Fitting a Nanobody to a Charged Helical Surface

A helical surface that mixes charged and nonpolar side chains poses a chemical problem: a binder must cover the hydrocarbon without stripping water from charges it cannot pair. The target here, a YdhG-like domain-containing protein from a Bacteroidia bacterium, presented such a surface to a nanobody. All structures and binding effects were computed, and none was measured.

Target sequence: MNEKITDYIKNAPPGHREILEVLRGLILETVEGVVEEYKWRRPVFVKGSEFAYLRDASKHVALGFYKGHLLEDQKGLLEGEGIEMRHIKFHKLEDIDREQLKKWIAAASLG

Starting nanobody: QVQLQESGGGLEQPGGSLRLSCATSGVSSGFFVMGWYRQAPGKQRELVATFIARKYPDYADFVEGRFTISRDNAKNTVYLQMNGLRPEDTAVYYCHAIALGSTSNPLKSYWGQGTQVTVSS

Here is the predicted structure of the unmutated complex.
Amino acid sequence: MNEKITDYIKNAPPGHREILEVLRGLILETVEGVVEEYKWRRPVFVKGSEFAYLRDASKHVALGFYKGHLLEDQKGLLEGEGIEMRHIKFHKLEDIDREQLKKWIAAASLG
Amino acid sequence: QVQLQESGGGLEQPGGSLRLSCATSGVSSGFFVMGWYRQAPGKQRELVATFIARKYPDYADFVEGRFTISRDNAKNTVYLQMNGLRPEDTAVYYCHAIALGSTSNPLKSYWGQGTQVTVSS
Repeated sequence: MNEKITDYIKNAPPGHREILEVLRGLILETVEGVVEEYKWRRPVFVKGSEFAYLRDASKHVALGFYKGHLLEDQKGLLEGEGIEMRHIKFHKLEDIDREQLKKWIAAASLG
Repeated sequence: QVQLQESGGGLEQPGGSLRLSCATSGVSSGFFVMGWYRQAPGKQRELVATFIARKYPDYADFVEGRFTISRDNAKNTVYLQMNGLRPEDTAVYYCHAIALGSTSNPLKSYWGQGTQVTVSS
């Protein structure tokens, strides 16, 4: 476990902390050999290249994908105006769809 | 129905040890996150230790290596071994768990009723 990421999560507001813990756990569980890095003032996850990040914003937590445009998103849950990067926002723990996120995390880690 | 039952609290002297247990029931698939929070009088509830994704232990800075979280997956029980107790460790300790979601149900957080730990001065 990367200590700087642990500190980032510990210092988050209580409601955001639970969300961040679950999201971190999903990435670690889903991607074998994933490397955790703290850069650009946020948790970043690497498998070959950077594929995901976590961001604690004032009103939500974000899980972002650097090549998010390649992910299947039939429900239109991914946000972002850029060419490649997409993210999804969480306001409460029950916003997390574990099965959907594992699919996106796995796909993003490949490429 | 989900239940979290803490035990092992009590009165101890500085430098002493206690082992907290949290037995869980009502979820056959288990919990994704399990851990301990504490709340001293007049203070906000704060994280002590957690297991993320069933196997990654994480600790608050104030633990300073004195506490160890462990898990018995067969019993769906999480433990907190507390060594080197100090008066500032006096608090109610709460078991916390986040259940694995299903395809039709979102993740949900659960709390125990708390167990009192008192460290005399």

Residues are numbered sequentially along each chain, without an antibody numbering scheme. Each variant was compared with the parent sequence, meaning the best design up to that point.

The first variant combined I52M in CDR2 with I98R in CDR3. Binder I52 lay against target M1 and E21, and I98 against target E18, V22 and L93. The variant behaved as a severely compromised binder in the prediction and was discarded. No reliable binding mode emerged, although a charged arginine plausibly suited the nonpolar V22 and L93 poorly.

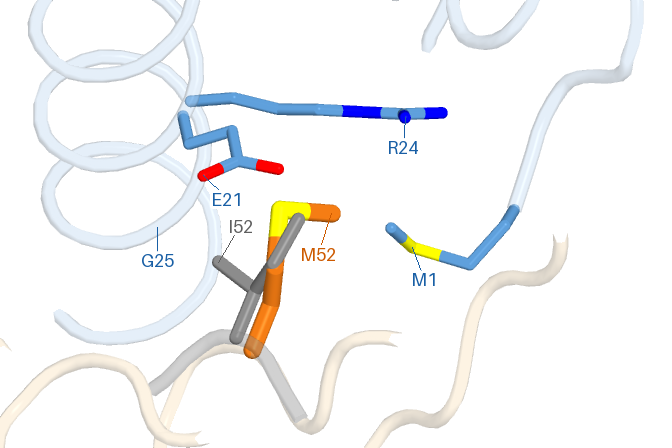
I52M laid onto the parent's pose near target M1, E21, R24 and G25, with the old side chain gray, the new one orange and target residues blue. In every panel, a dashed line is a polar contact in that particular model; only those that persist from model to model count as bonds in the text.

V33N, I52K and Y56L came next. Binder V33, in CDR1, grazed target E21 and V22, I52 met M1 and E21, and Y56, in CDR2, covered M1 and L28. What these mutations produced was far weaker predicted binding. The complex could not be modelled confidently, leaving the cause unresolved.

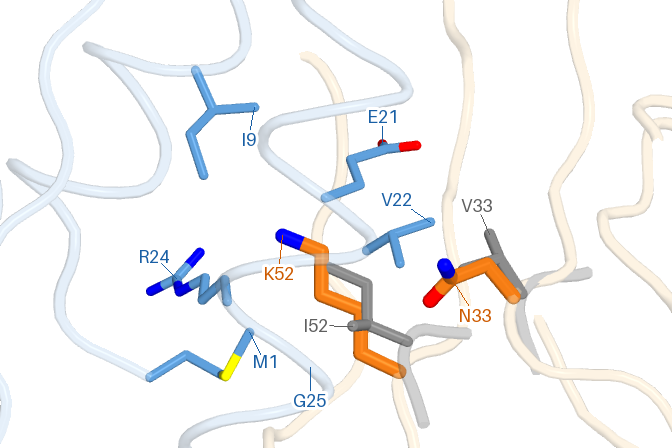
I52K and V33N laid onto the parent's pose near target M1, E21, V22 and R24.

I52L was paired with P106K, replacing the isoleucine beside target M1 and E21 and a CDR3 proline resting on target E94. The changes increased predicted affinity, and this variant became the parent sequence. L52 kept both contacts and reached target R24, while K106 stayed against E94. Binder F32 left target V22, G25 and L26 for R98. Leucine's different branching may have fitted better, or lysine may have complemented the acidic E94, though no salt bridge appeared.

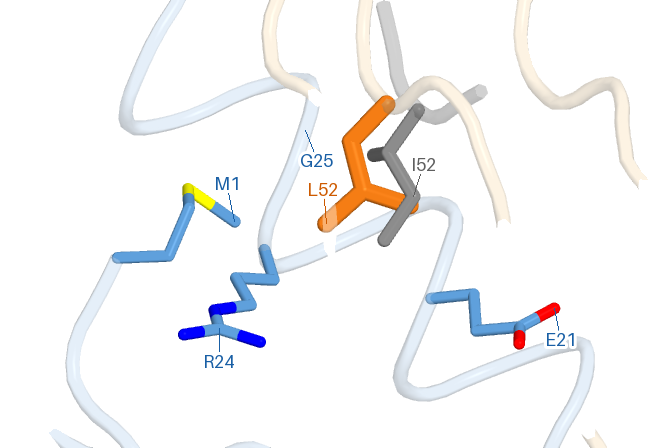
I52L beside target M1, E21, R24 and G25.

L52K, P57Y and Y59H all fell in CDR2. L52 touched target M1, E21 and R24, whereas P57 only brushed M1 and Y59 only brushed T6. The variant was predicted to be a much poorer binder and was dropped. It had no dependable pose; lysine may have been unwelcome beside the positive R24.

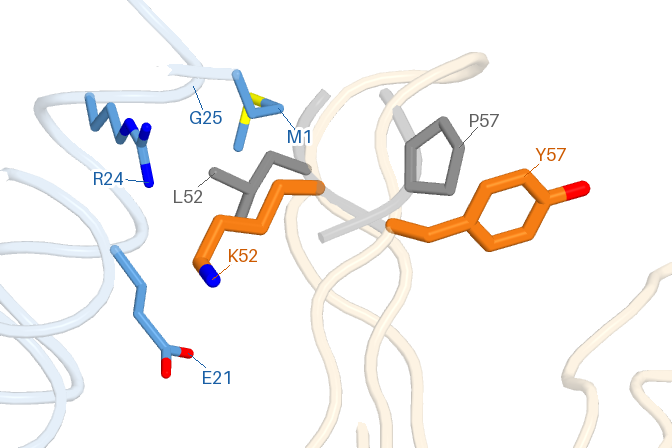
L52K and P57Y near target M1, E21, R24 and G25.

L52T shortened the same leucine, and S109A removed a CDR3 hydroxyl that hydrogen-bonded to target E18. The result was weaker modelled binding, so the parent sequence stood. T52 retained M1 and R24 but lost E21, and A109 merely skimmed E18 and L93. Either the reduced packing or the missing hydrogen bond could have accounted for the decline.

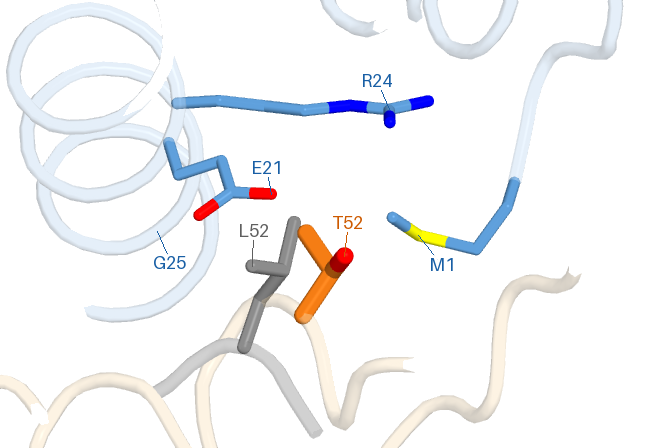
L52T beside target M1, E21, R24 and G25.

V33Y and Y56R replaced the valine against target E21 and V22 and the tyrosine over target M1 and L28. These changes sharply decreased predicted affinity and were not kept. Y33 held only E21 and R56 only M1, while binder A53 left target G25 and binder D58 lost a salt bridge to target R24. The ring at 33 may have been too bulky, and arginine a poor cover for leucine.

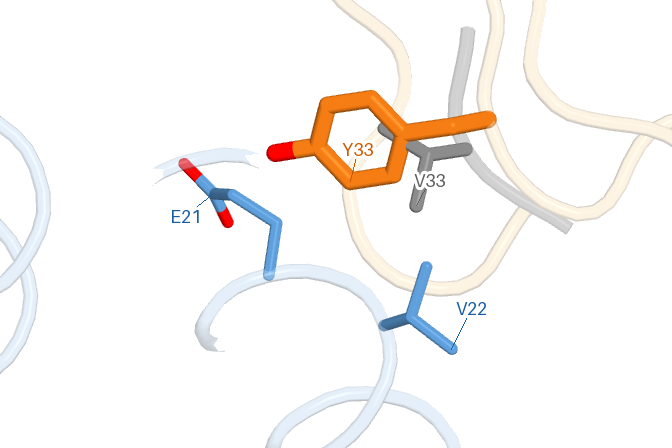
V33Y beside target E21 and V22.

A53D and I98L altered the alanine against target G25 and the isoleucine spanning target E18, V22 and L93. The variant behaved as a badly compromised binder in the calculation and was set aside. No credible complex formed. Glycine lets a partner approach the helix closely, probably leaving little room or water for an aspartate, but I98L could also have contributed.

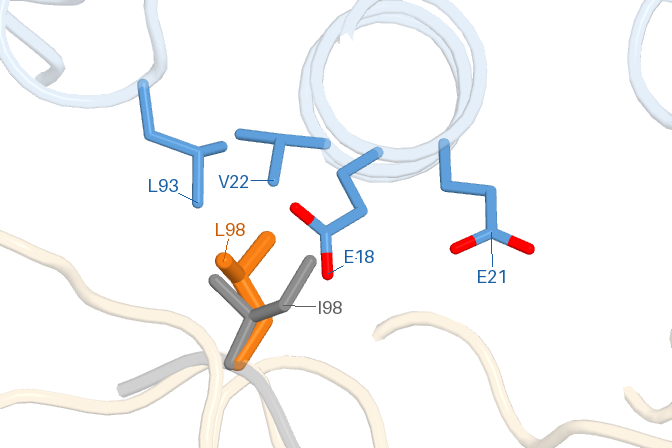
I98L laid onto the parent's pose near target E18, E21, V22 and L93.

F32Y added a hydroxyl to the ring touching target R98, while L52K again replaced the leucine on target M1, E21 and R24. The pair produced much weaker predicted binding and was rejected. As with both earlier variants carrying K52, the pose was uncertain, which cast suspicion on the lysine without isolating it.

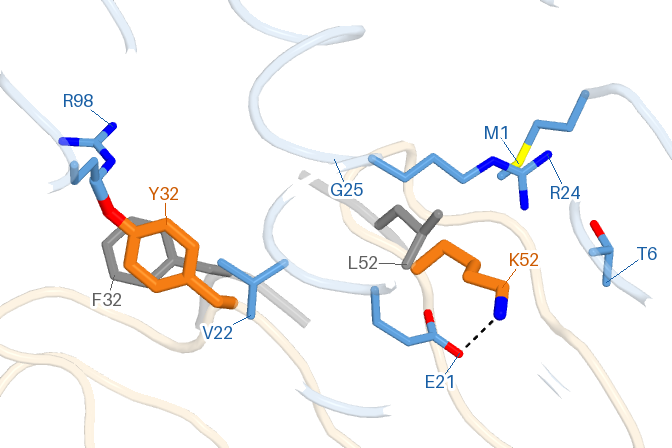
L52K and F32Y near target M1, E21, V22, R24 and R98.

R54S and D58V removed two CDR2 charges. R54 formed a salt bridge with target E29 but sat near the like-charged target R98; D58 touched target M1, hydrogen-bonded to T6 and paired with R24. The changes raised computed affinity, giving a new parent sequence. S54 made no persistent contact, V58 touched only M1, and binder L52 lost M1. Relief of repulsion, or a smaller cost of shedding water, may have outweighed the two lost salt bridges.

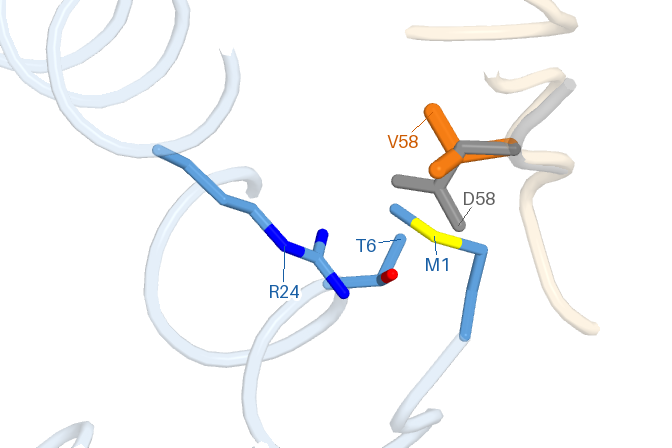
D58V beside target M1, T6 and R24.

A99G, N105G and L107F all lay in CDR3. A99 and N105 had no lasting target contact, while L107 sat among target V22, L93 and I96. This variant was modelled as an improved binder, and all three mutations were carried forward. F107 covered those residues and R98, and binder F32 regained target V22, G25 and L26. The larger ring probably filled the nonpolar patch better, although the glycines, still making no steady contact, may have helped the loop settle.

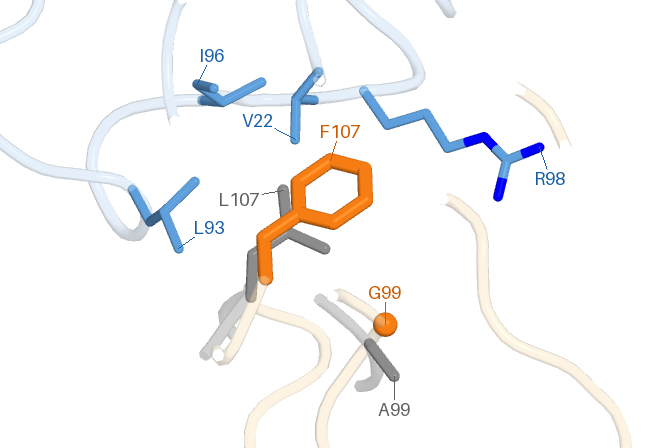
L107F and A99G with target V22, L93, I96 and R98.

Y56S, V58M and K106N followed. Y56 now covered target M1 and L28 and hydrogen-bonded to the L28 backbone, V58 touched M1, and K106 met E94. Predicted binding was far weaker, and the parent sequence remained. S56 scarcely reached M1, M58 moved to target T6, K10 and E21, and N106 bonded to the backbone of E94 and I96. These gains apparently could not offset losing the ring and two framework interactions, from binder Y37 to target E21 and binder E46 to target K10.

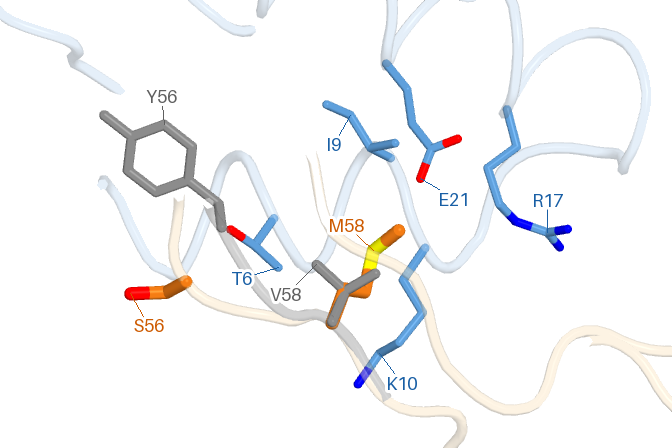
V58M and Y56S, with the old binder laid onto the new pose, near target T6, K10, R17 and E21.

T50I, L52Y and Y56K changed a threonine grazing target E21, the leucine on E21 and R24, and the tyrosine on M1 and L28. They greatly decreased modelled affinity and were abandoned. I50 remained marginal and Y52 added M1, but K56 lost L28. Binder A53 also left target G25, suggesting that bulk at 52 or the missing ring at 56 had unseated CDR2.

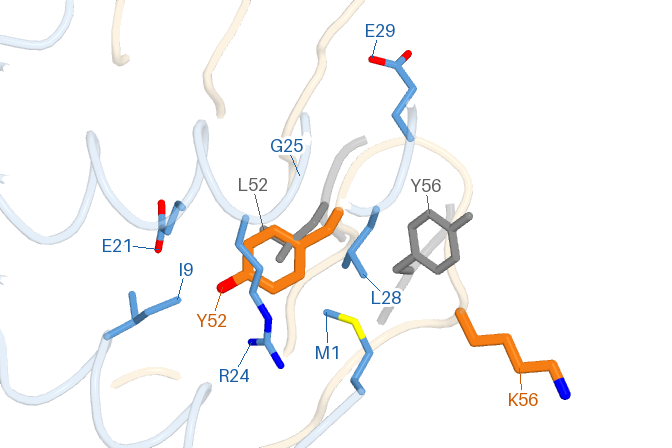
L52Y and Y56K near target M1, E21, R24, L28 and E29.

V58N and S109R replaced the valine on target M1 and the serine bonded to target E18. The variant behaved as a far poorer binder in the model and was not retained. R109 formed a salt bridge with E18, but N58 left M1 for faint contact with T6 and K10, and binder F32, V33 and Y37 each lost a contact. Accommodating the long arginine may have disturbed the wider fit.

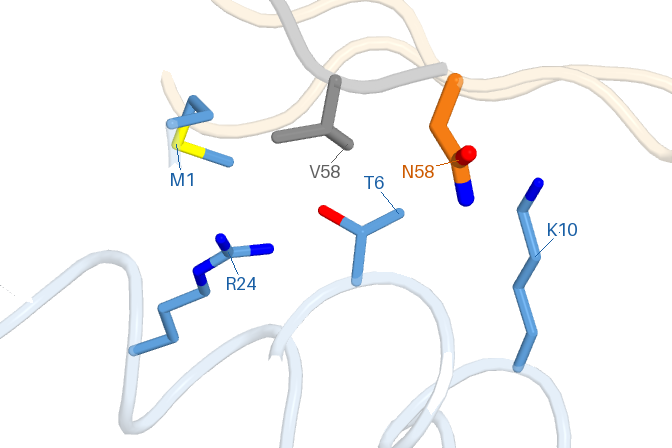
V58N near target M1, T6, K10 and R24.

F32Y, Y56D and L100F involved all three CDRs. F32 spanned target V22, G25, L26, E29 and R98, Y56 covered M1 and L28, and L100 brushed R98. What they produced was much weaker computed binding, leaving the parent sequence unchanged. The nanobody shifted: Y32 hydrogen-bonded to E29 and R98 but left V22 and G25, F100 met R98, and D56 hardly touched M1. The new polar bonds seemed a poor exchange for nonpolar coverage.

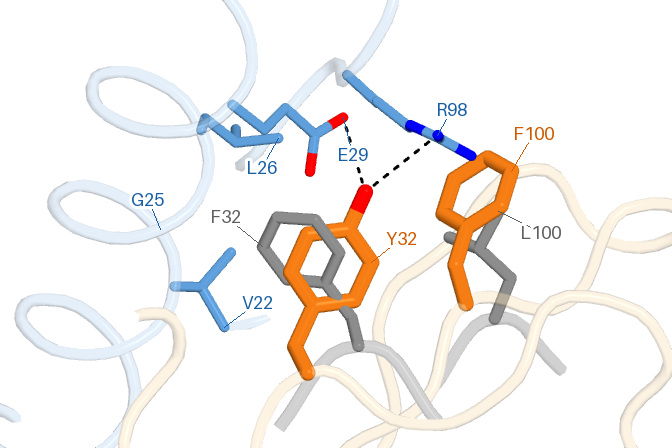
F32Y and L100F near target V22, G25, L26, E29 and R98.

F32I, V33R and L100Q replaced that same broadly engaged phenylalanine, the valine on target E21 and the leucine near R98. The changes steeply lowered predicted affinity and were discarded. The nanobody moved, placing I32 against target K103 and A107 and bonding R33 to the target L70 backbone, while Q100 had no stable partner. The altered CDR1 probably no longer fitted the original site.

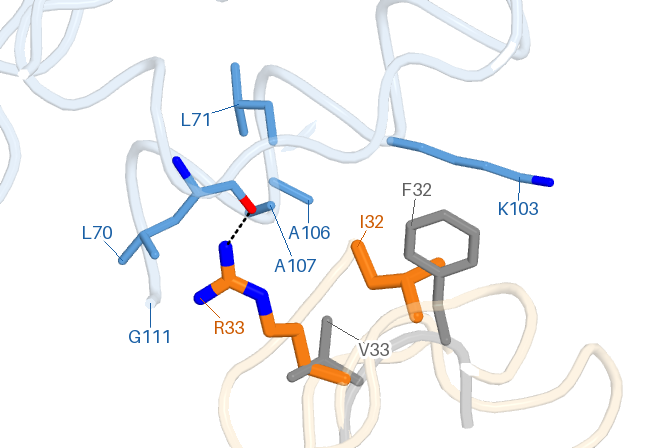
F32I and V33R, with the old binder laid onto the new pose, near target L70, K103 and A107.

L100F and F107L exchanged the leucine skimming target R98 and the phenylalanine on target V22, L93, I96 and R98. The variant was predicted to bind less well and was not adopted. F100 made no steady contact, and L107 kept only V22 and I96. This supported the value of a ring at 107, though L100F was not excluded as a cause.

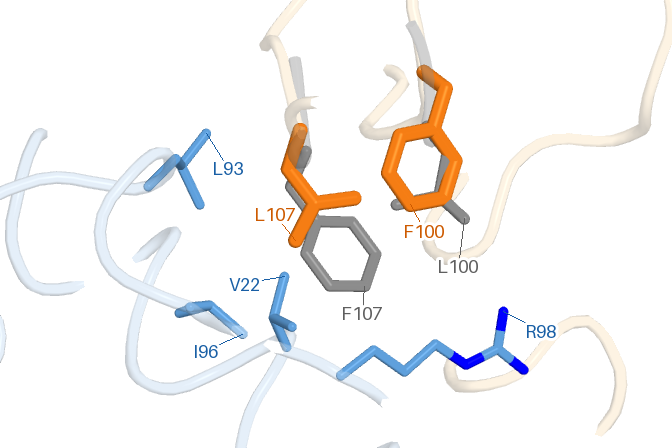
F107L and L100F near target V22, L93, I96 and R98.

The best design therefore carried I52L, R54S, D58V, A99G, N105G, P106K and L107F. It was predicted to bind far better than the starting nanobody, with a confidently modelled interface.

Best sequence: QVQLQESGGGLEQPGGSLRLSCATSGVSSGFFVMGWYRQAPGKQRELVATFLASKYPVYADFVEGRFTISRDNAKNTVYLQMNGLRPEDTAVYYCHAIGLGSTSGKFKSYWGQGTQVTVSS

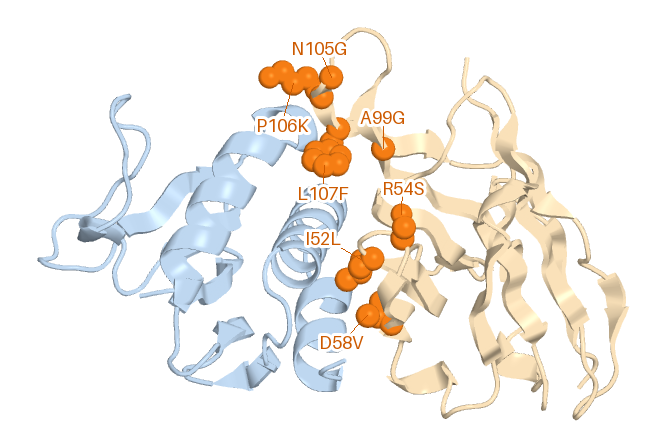
The whole final complex, with the target pale blue, the binder pale orange and side chains differing from the start as orange spheres.

For this target, the predictions favored well-fitted nonpolar side chains, although no mutation was tested alone. In the binder, F32 covered target V22, G25 and L26, I98 and F107 shared V22 and L93, and Y56 covered M1 and L28; every variant replacing that tyrosine fared far worse. Moderate aliphatic residues suited positions 33, 52 and 58, with small residues at 53, opposite target G25, and at 54. Polar support came from binder H96 and S109 at target E18, Y37 at E21 and E46 at K10, while K106 lay against E94. The predictions argued against adding charge at 33, 52, 53, 56 or 98, enlarging 33 or 52 to a ring, and trading nonpolar coverage for extra hydrogen bonds or salt bridges.